# Reshaping a nanobody interface on a RelE/ParE family toxin

The starting design is a nanobody (VHH) modelled against a type II toxin-antitoxin system RelE/ParE family toxin from Sphingobacteriaceae. Every structure and binding effect here is computed rather than measured, and may be mistaken.

Target: MFNIHLLTAAEDEFSAAYDWYQNQQSELDNKFYHEISHYLSIIEINLYQFPVKYSEEFRSASINTFPFLIIYWIDEINQTVLVASIFHTSRDPKYF

Starting design: QVQLVETGGGLVQAGGSLRLSCAASGNISSILYMGWFRQAPGKQRELVAAILPDGITAYADSVKGRFTISRDNTKGSVYLQMNSLKPEDTAVYYCAAKVPLGGLRWKLYWGRGTQVTVSS

The predicted pose of the binder on its target:
């Protein structure tokens, strides 16, 4: 069974976005959390579902209701899904 | 907390069918997904099938086309219909539920397991 592990950059990006949505409306932070958790659950049960973007190892999941991508790769040796970024799509996506 | 109760395991001939059931109780509103895992003697526990609250499913390659996971949307119950059973499907089958602990940290809760034995 694979475990989800967020790298420090992804944790920081999530926390910054969560705090930003909290300041916009009182319920948006929780909706954002729910959508991220939902997509991470999809990734955990369907490791290879989302397309490879920049190399054979990096995959990208697009979030429908928020302007974010989840960028991850699969470490099969350690049975871990490494989440590299929770990336806001208004930034230049070619940096993926 | 989440409690999981499995039923439906047993002994079956190769080519036969079984239906496993799992009832979840307790704090079930926070469940991120439910699923079935199995552990054969001398092997690691592996995911067999999972289902999210919105109906998204996943299957291990070894069971695709033979097993079907489903859920009762009103009760937090999940079912595993196992058809065309093979001796290599012999294992203890565990119901599991993934629940958030806080932030993006999560935990699997496990049932007691039910033995499925497929004889040739």
């Amino acid at each position: 069974m694979f475990n989800i592990h967020l790298l420090t950059a992804a944790e920081d990006e999530f926390s910054a976005a969560y705090d930003w949505y909290q300041n916009q409306q009182s319920e948006l932070d929780n909706k954002f959390y729910h959508e991220i958790s939902h997509y991470l659950s999809i990734i955990e049960i369907n490791l290879y579902q989302f397309p490879v973007k920049y190399s054979e190892e990096f995959r990208s999941a697009s979030i429908n209701t928020f302007p974010f991508l989840i960028i991850y790769w699969i470490d099969e040796i350690n049975q871990t899904v490494l989440v590299a970024s929770i990336f806001h799509t208004s930034r230049d996506p070619k940096y993926f | 907390q989440v409690q999981l109760v499995e039923t439906g395991g047993g002994l079956v001939q190769a080519g036969g069918s079984l239906r496993l059931s799992c009832a979840a109780s307790g704090n079930i509103s926070s469940i991120l997904y439910m699923g079935w895992f199995r552990q054969a003697p001398g092997k690691q526990r592996e995911l067999v099938a999972a289902i999210l609250p919105d109906g998204i499913t996943a299957y291990a390659d070894s069971v695709k086309g033979r097993f079907t996971i489903s859920r009762d949307n009103t009760k937090g119950s999940v079912y595993l219909q196992m058809n065309s059973l093979k001796p290599e499907d012999t294992a203890v089958y565990y119901c599991a539920a993934k629940v958030p602990l806080g932030g993006l940290r999560w935990k699997l809760y496990w049932g007691r397991g039910t033995q499925v034995t497929v004889s040739s």

Numbering runs sequentially along each chain, with no antibody scheme. The nanobody sits along the target's helical stretch from Y33 to I45. Its CDR2 covers target I42 and I45 and hydrogen bonds to H38 and N46. In CDR3, L104 lies among target F14, Y33, I36 and L40, while W106 rests on S37, L40 and S41. Binder Y33 in CDR1 and K98 in CDR3 both reach target E44, and framework F37 meets target M1.

Each design is made from the best one so far, called the working design, and is compared with it.

## The CDR loops along the helix

The first swap is P100L in CDR3, where the proline only grazes target Y33. In this variant, predicted recognition of the target is poorer. No reliable pose emerges, so contacts cannot explain the loss, and the starting design stays.

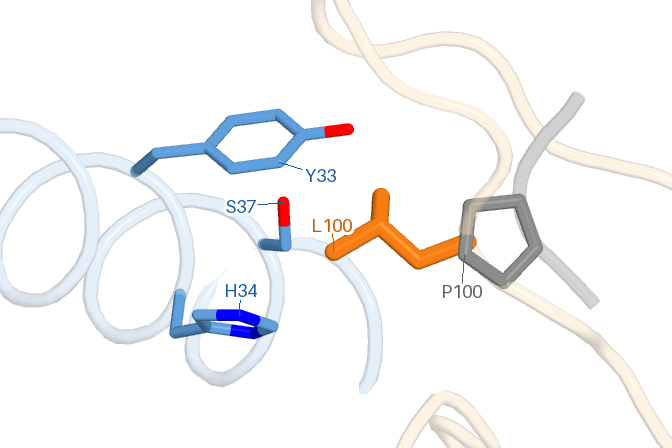
P100L beside target Y33, H34 and S37, with the old side chain gray, the new one orange and target residues blue. Here and below, any dashes link polar atoms that lie close in one sampled model; the description keeps to bonds found in a majority of the models.

The next design pairs A58G in CDR2 with L101G in CDR3. A58 rests on target I45, and L101 has no stable partner. Once both swaps are made, the modelled interaction is strengthened, and this becomes the working design.

G58 only brushes target I45 and N46, and G101 stays free. Elsewhere, binder Y33 and L52 gain contact with target S41, and L104 reaches target L6. The small, flexible glycines may let the loops settle closer, though neither can be credited alone.

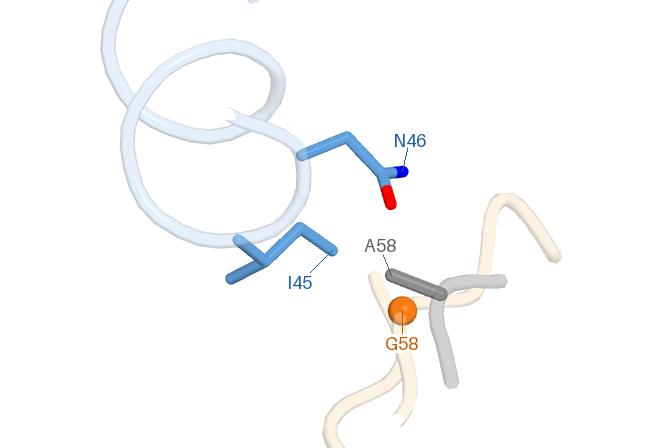
A58G beside target I45 and N46.

Y33H changes the binder's CDR1 tyrosine, which lies against target S41, E44 and I45 and hydrogen bonds to E44. Introducing it lowers predicted affinity, so the tyrosine stays. Histidine keeps only the S41 contact, and binder W106 loses its own contact with that serine. The shorter side chain probably cannot cover I45 and reach E44 as tyrosine does.

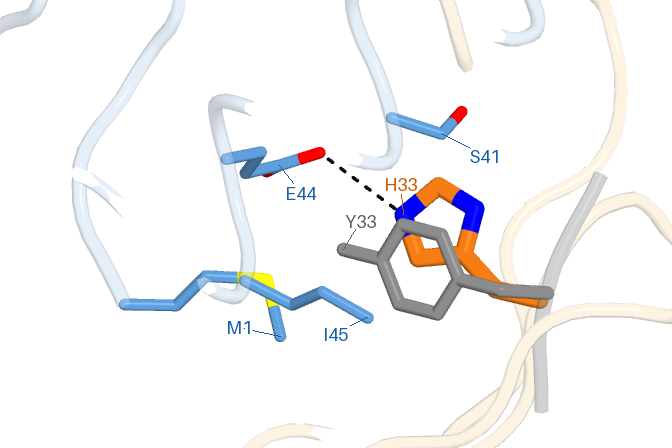
Y33H with target M1, S41, E44 and I45.

## CDR3 at the target's N-terminus and hydrophobic patch

L108D replaces a CDR3 leucine that leans on target M1. The variant shows improved predicted binding and becomes the working design, now carrying A58G, L101G and L108D.

The aspartate itself hardly meets the target, just skimming N3. However, binder K98 gains hydrogen bonds to target N3 and the backbone of F2, and W106 now touches target E44. The benefit may be indirect, with the negative charge helping to position K98.

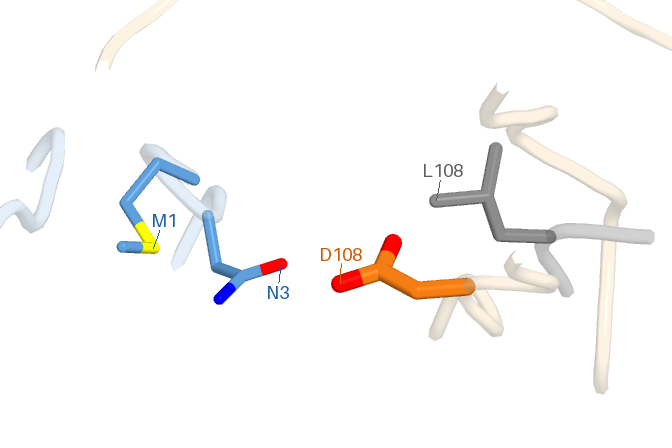
L108D near target M1 and N3.

L104K puts a charge where the CDR3 leucine nestles among target L6, F14, Y33, I36 and L40. The variant's predicted affinity probably sinks below that of the working design, and the swap is dropped.

Lysine makes only a glancing contact with target Y33. Binder K98 loses its bonds to target F2 and N3, and new contacts elsewhere, such as binder L32 on target S37, do not appear to compensate. Burying a charge among nonpolar groups is costly, which likely keeps lysine out of the patch.

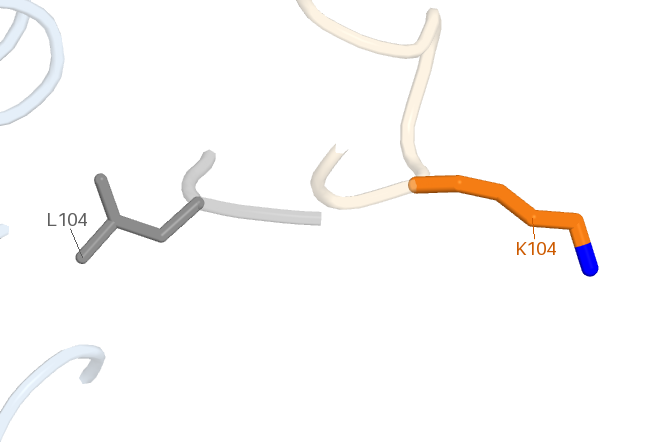
L104K, with the old binder laid onto the new pose and no target residue close enough to draw.

L104V tries a smaller nonpolar side chain in place of the same leucine. According to the prediction, it makes the binder worse at holding the target, so L104 remains.

Valine touches target L6, E11 and F14 but gives up Y33, I36 and L40. Binder W106 picks up contacts with target L6 and S37, while K98 again loses its N-terminal hydrogen bonds. Together, the two swaps suggest that the patch needs leucine's reach and shape as well as its nonpolar character.

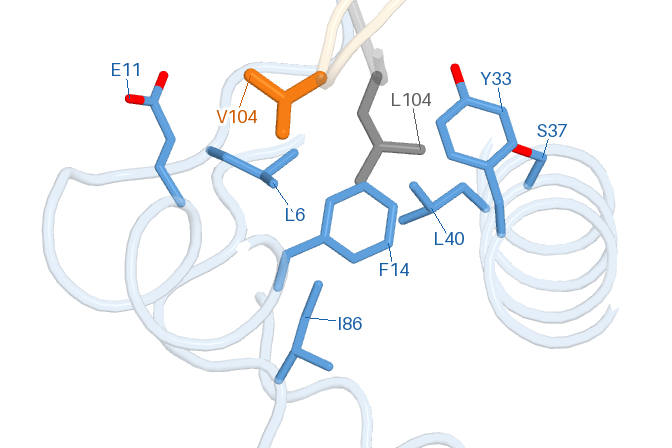
L104V with target L6, E11, F14, Y33, S37, L40 and I86.

P100L now returns on the current working design, where the proline still just grazes target Y33. This time, predicted recognition of the target is intact. Leucine settles against target Y33 without a clear gain, so proline is kept. The contrast with the earlier result suggests that a swap's effect can depend on the surrounding sequence.

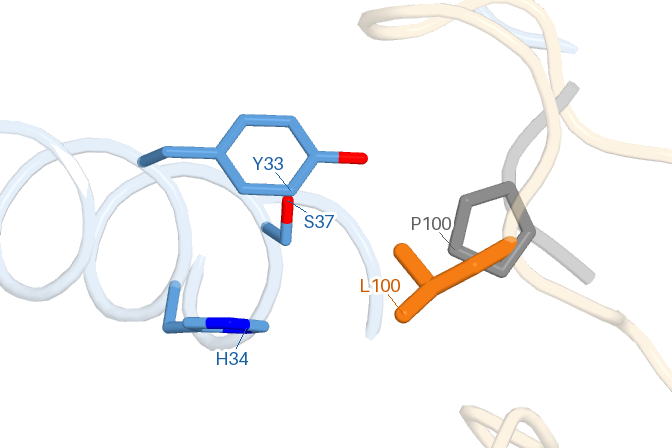
P100L near target Y33, H34 and S37.

## The middle of the helical face

L52F in CDR2 comes together with G103K in CDR3. L52 sits on target S41 and I45, and the backbone of G103 hydrogen bonds to target Y33. Once the pair is made, the predicted interaction is severely undermined, and both are discarded. The model finds no dependable pose. Either larger side chain might crowd the interface, but their effects cannot be separated.

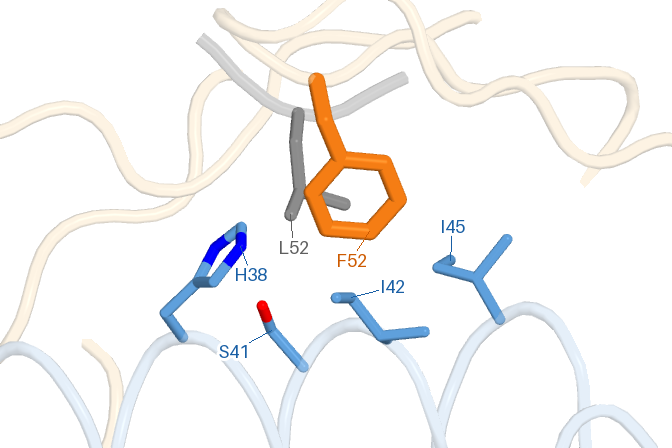
L52F with target H38, S41, I42 and I45.

L52A alone trims the leucine that covers target S41 and I45. Introducing it sharply lowers predicted affinity, and leucine stays. Again there is no trustworthy pose to inspect. A plausible inference is that alanine leaves a gap over the helix, and that a medium-sized nonpolar side chain fits best here.

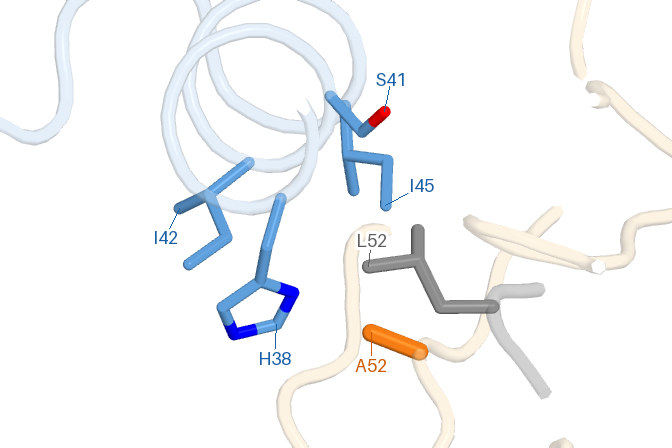
L52A with target H38, S41, I42 and I45.

W106R exchanges the CDR3 tryptophan lying across target S37, L40, S41 and E44. The variant shows improved binding in the model, and W106R joins the working design.

Arginine still lies against L40, S41 and E44. It adds hydrogen bonds to S41 and to the side chain and backbone of S37, plus a salt bridge with E44. This largely polar surface probably suits a residue whose long stem can cover a leucine while its charged tip bonds to serines and a glutamate.

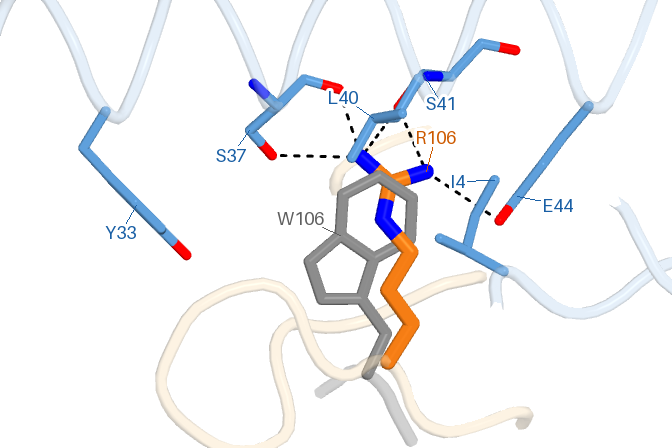
W106R with target I4, Y33, S37, L40, S41 and E44.

I56V shortens a CDR2 isoleucine that rests on target I42. The variant's predicted affinity probably stays level with the working design, which is kept. Valine touches target I42 and I45 only lightly, suggesting that close packing here contributes little.

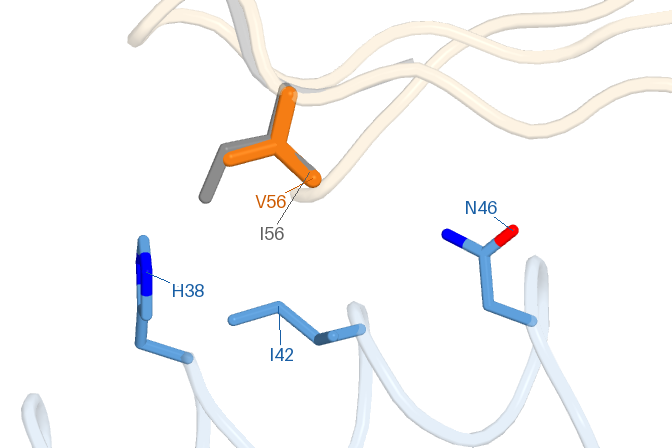
I56V near target H38, I42 and N46.

Y33K replaces the binder tyrosine that now spans target M1, S41, E44 and I45 and hydrogen bonds to E44. According to the prediction, it makes the binder much worse at holding the target, and it is not carried forward.

Lysine forms a salt bridge with E44 and still touches I45, but loses M1 and S41. Binder L47 also parts from target I45, A96 from M1, and K98 from the F2 backbone. As with histidine, the likely problem is losing tyrosine's combination of a broad ring and a well-placed hydroxyl, which a salt bridge does not replace.

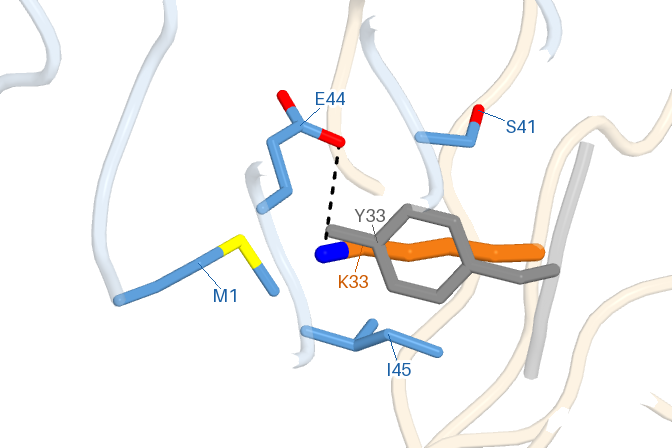
Y33K with target M1, S41, E44 and I45.

## The rim of the interface

P100I revisits the CDR3 proline at the edge of target Y33. In this variant, modelled recognition is unchanged, and proline stays. Isoleucine makes the same faint contact, so in this background the position seems to tolerate other nonpolar residues without profiting from them.

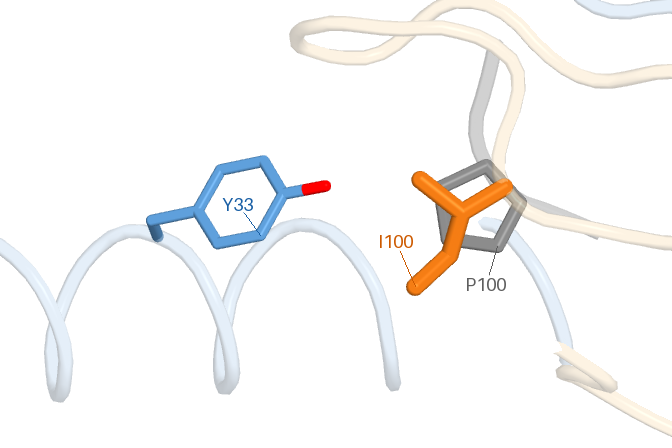
P100I beside target Y33.

Another design combines I56V with Y59H in CDR2, where I56 lies on target I42 and Y59 skims target N46. With both made, the predicted interaction is preserved, and the working design stands. Valine again brushes I42 and I45, while histidine has no lasting contact. Both side chains appear peripheral.

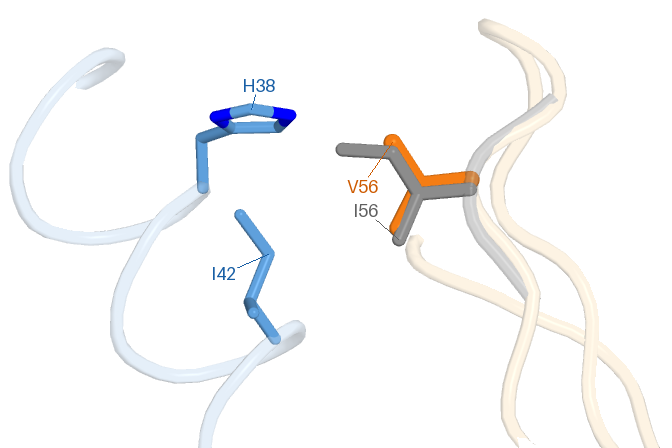
I56V, from the design that also carries Y59H, near target H38 and I42.

Y59L by itself removes the ring that skims target N46. Introducing it keeps predicted affinity about where it was, so it is not adopted. Leucine touches N46 just as lightly, implying that an aromatic ring is not needed.

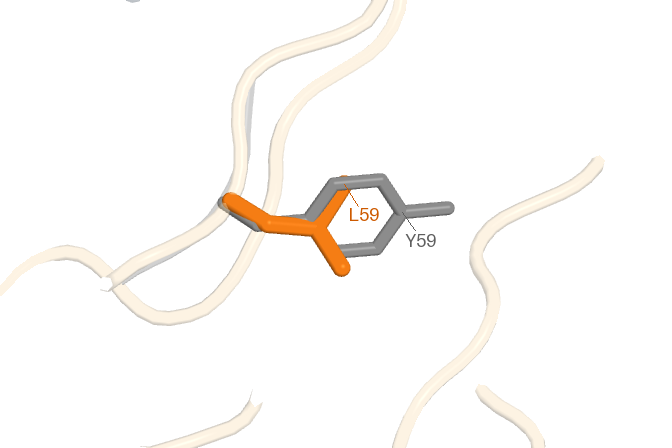
Y59L, with no target residue near enough to draw.

## Around target E44, I45 and N46

A50P in CDR2 is paired with K98S in CDR3. A50 rests on target I45. K98 lies on target M1, hydrogen bonds to N3 and the F2 backbone, and forms a salt bridge with E44. The variant shows greatly reduced predicted binding and is set aside.

P50 keeps the I45 contact, but S98 retains only M1. Binder Y33 also loses its bond to target E44, T57 its bond to N46, and L47 its contact with I45. Serine is too short and uncharged to stand in for lysine, though proline may also distort CDR2, so the cause remains shared or uncertain.

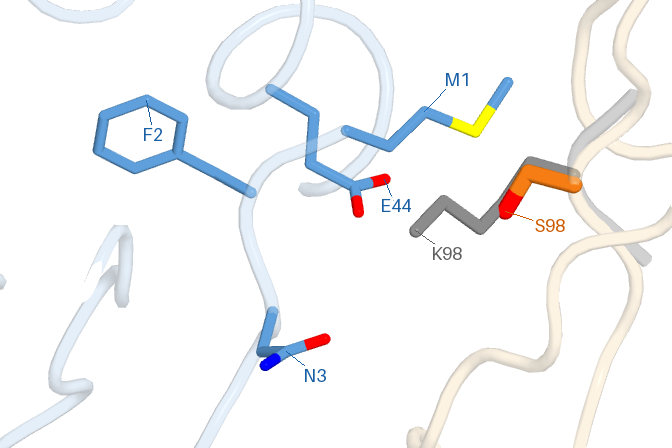
K98S, from the design that also carries A50P, with target M1, F2, N3 and E44.

A97P and R106I both alter CDR3. A97 grazes target M1, while R106 lies on target L40 and bonds to S37, S41 and E44. The variant's predicted affinity probably sinks far below that of the working design, which is retained.

P97 has no stable contact, and I106 merely brushes E44. Binder A96 and K98 come away from target M1, and L52 from S41. Losing arginine's polar network is a plausible cause, but proline could also misshape the base of the loop.

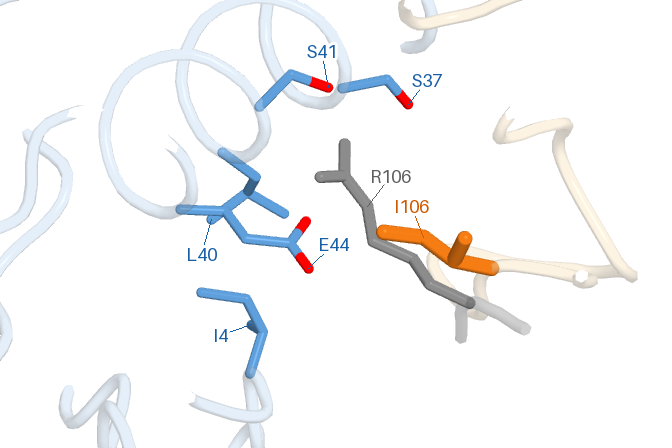
R106I, from the design that also carries A97P, with target I4, S37, L40, S41 and E44.

Y59F removes the hydroxyl from the CDR2 tyrosine bordering target N46. According to the prediction, the binder is no better or worse at holding the target, and tyrosine stays. Phenylalanine only skims I45 and N46, consistent with the tolerance already seen here.

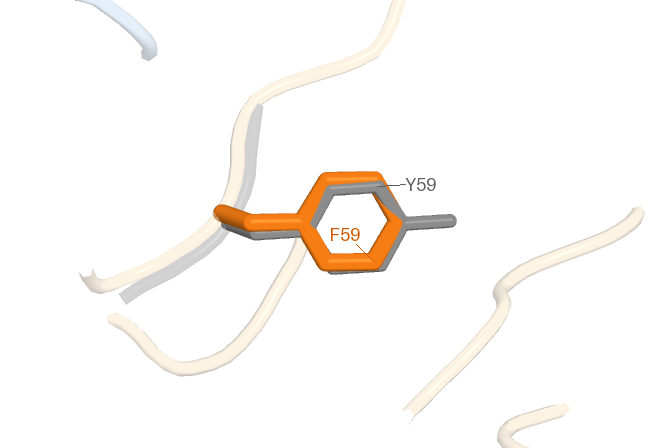
Y59F, with no target residue within drawing distance.

## What this target wants from a binder

The best design overall carries A58G, L101G, W106R and L108D. Its predicted binding is far better than that of the start, and its interface is modelled with confidence.

Final design: QVQLVETGGGLVQAGGSLRLSCAASGNISSILYMGWFRQAPGKQRELVAAILPDGITGYADSVKGRFTISRDNTKGSVYLQMNSLKPEDTAVYYCAAKVPGGGLRRKDYWGRGTQVTVSS

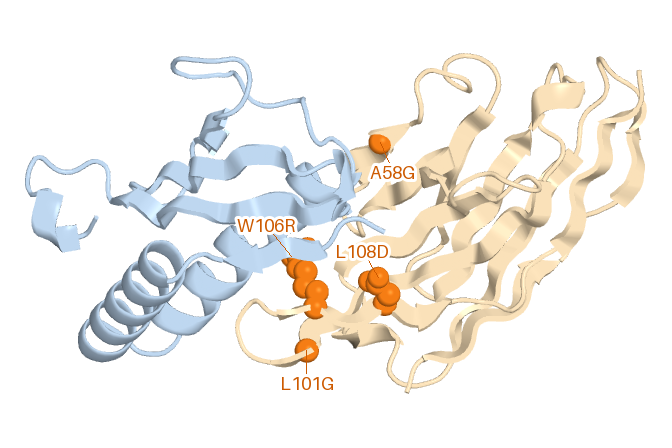
The whole final complex, with the target pale blue, the binder pale orange and side chains that differ from the start as orange spheres.

The predictions favor nonpolar side chains of the right size on the target's hydrophobic surfaces: binder L104 in the patch around L6, F14, Y33, I36 and L40, and binder L52 over S41 and I45. They also favor surrounding target E44 with partners that make other contacts too. Binder Y33 covers I45, R106 bonds to S37 and S41, and K98 links to the N-terminus, although K98 is never swapped alone.

Glycines at binder positions 58 and 101 are favored as a pair, and aspartate at 108 seems to help through its neighbors. Positions 56 and 59 tolerate the swaps tried without gain, as does 100 in the later backgrounds.

The predictions argue against shrinking L52 or L104, charging position 104, or trading binder Y33 for histidine or lysine. Extra bulk at 52 and 103, prolines at 50 and 97, and loss of the positive side chains at 98 and 106 also call for caution, though that evidence comes only from paired swaps.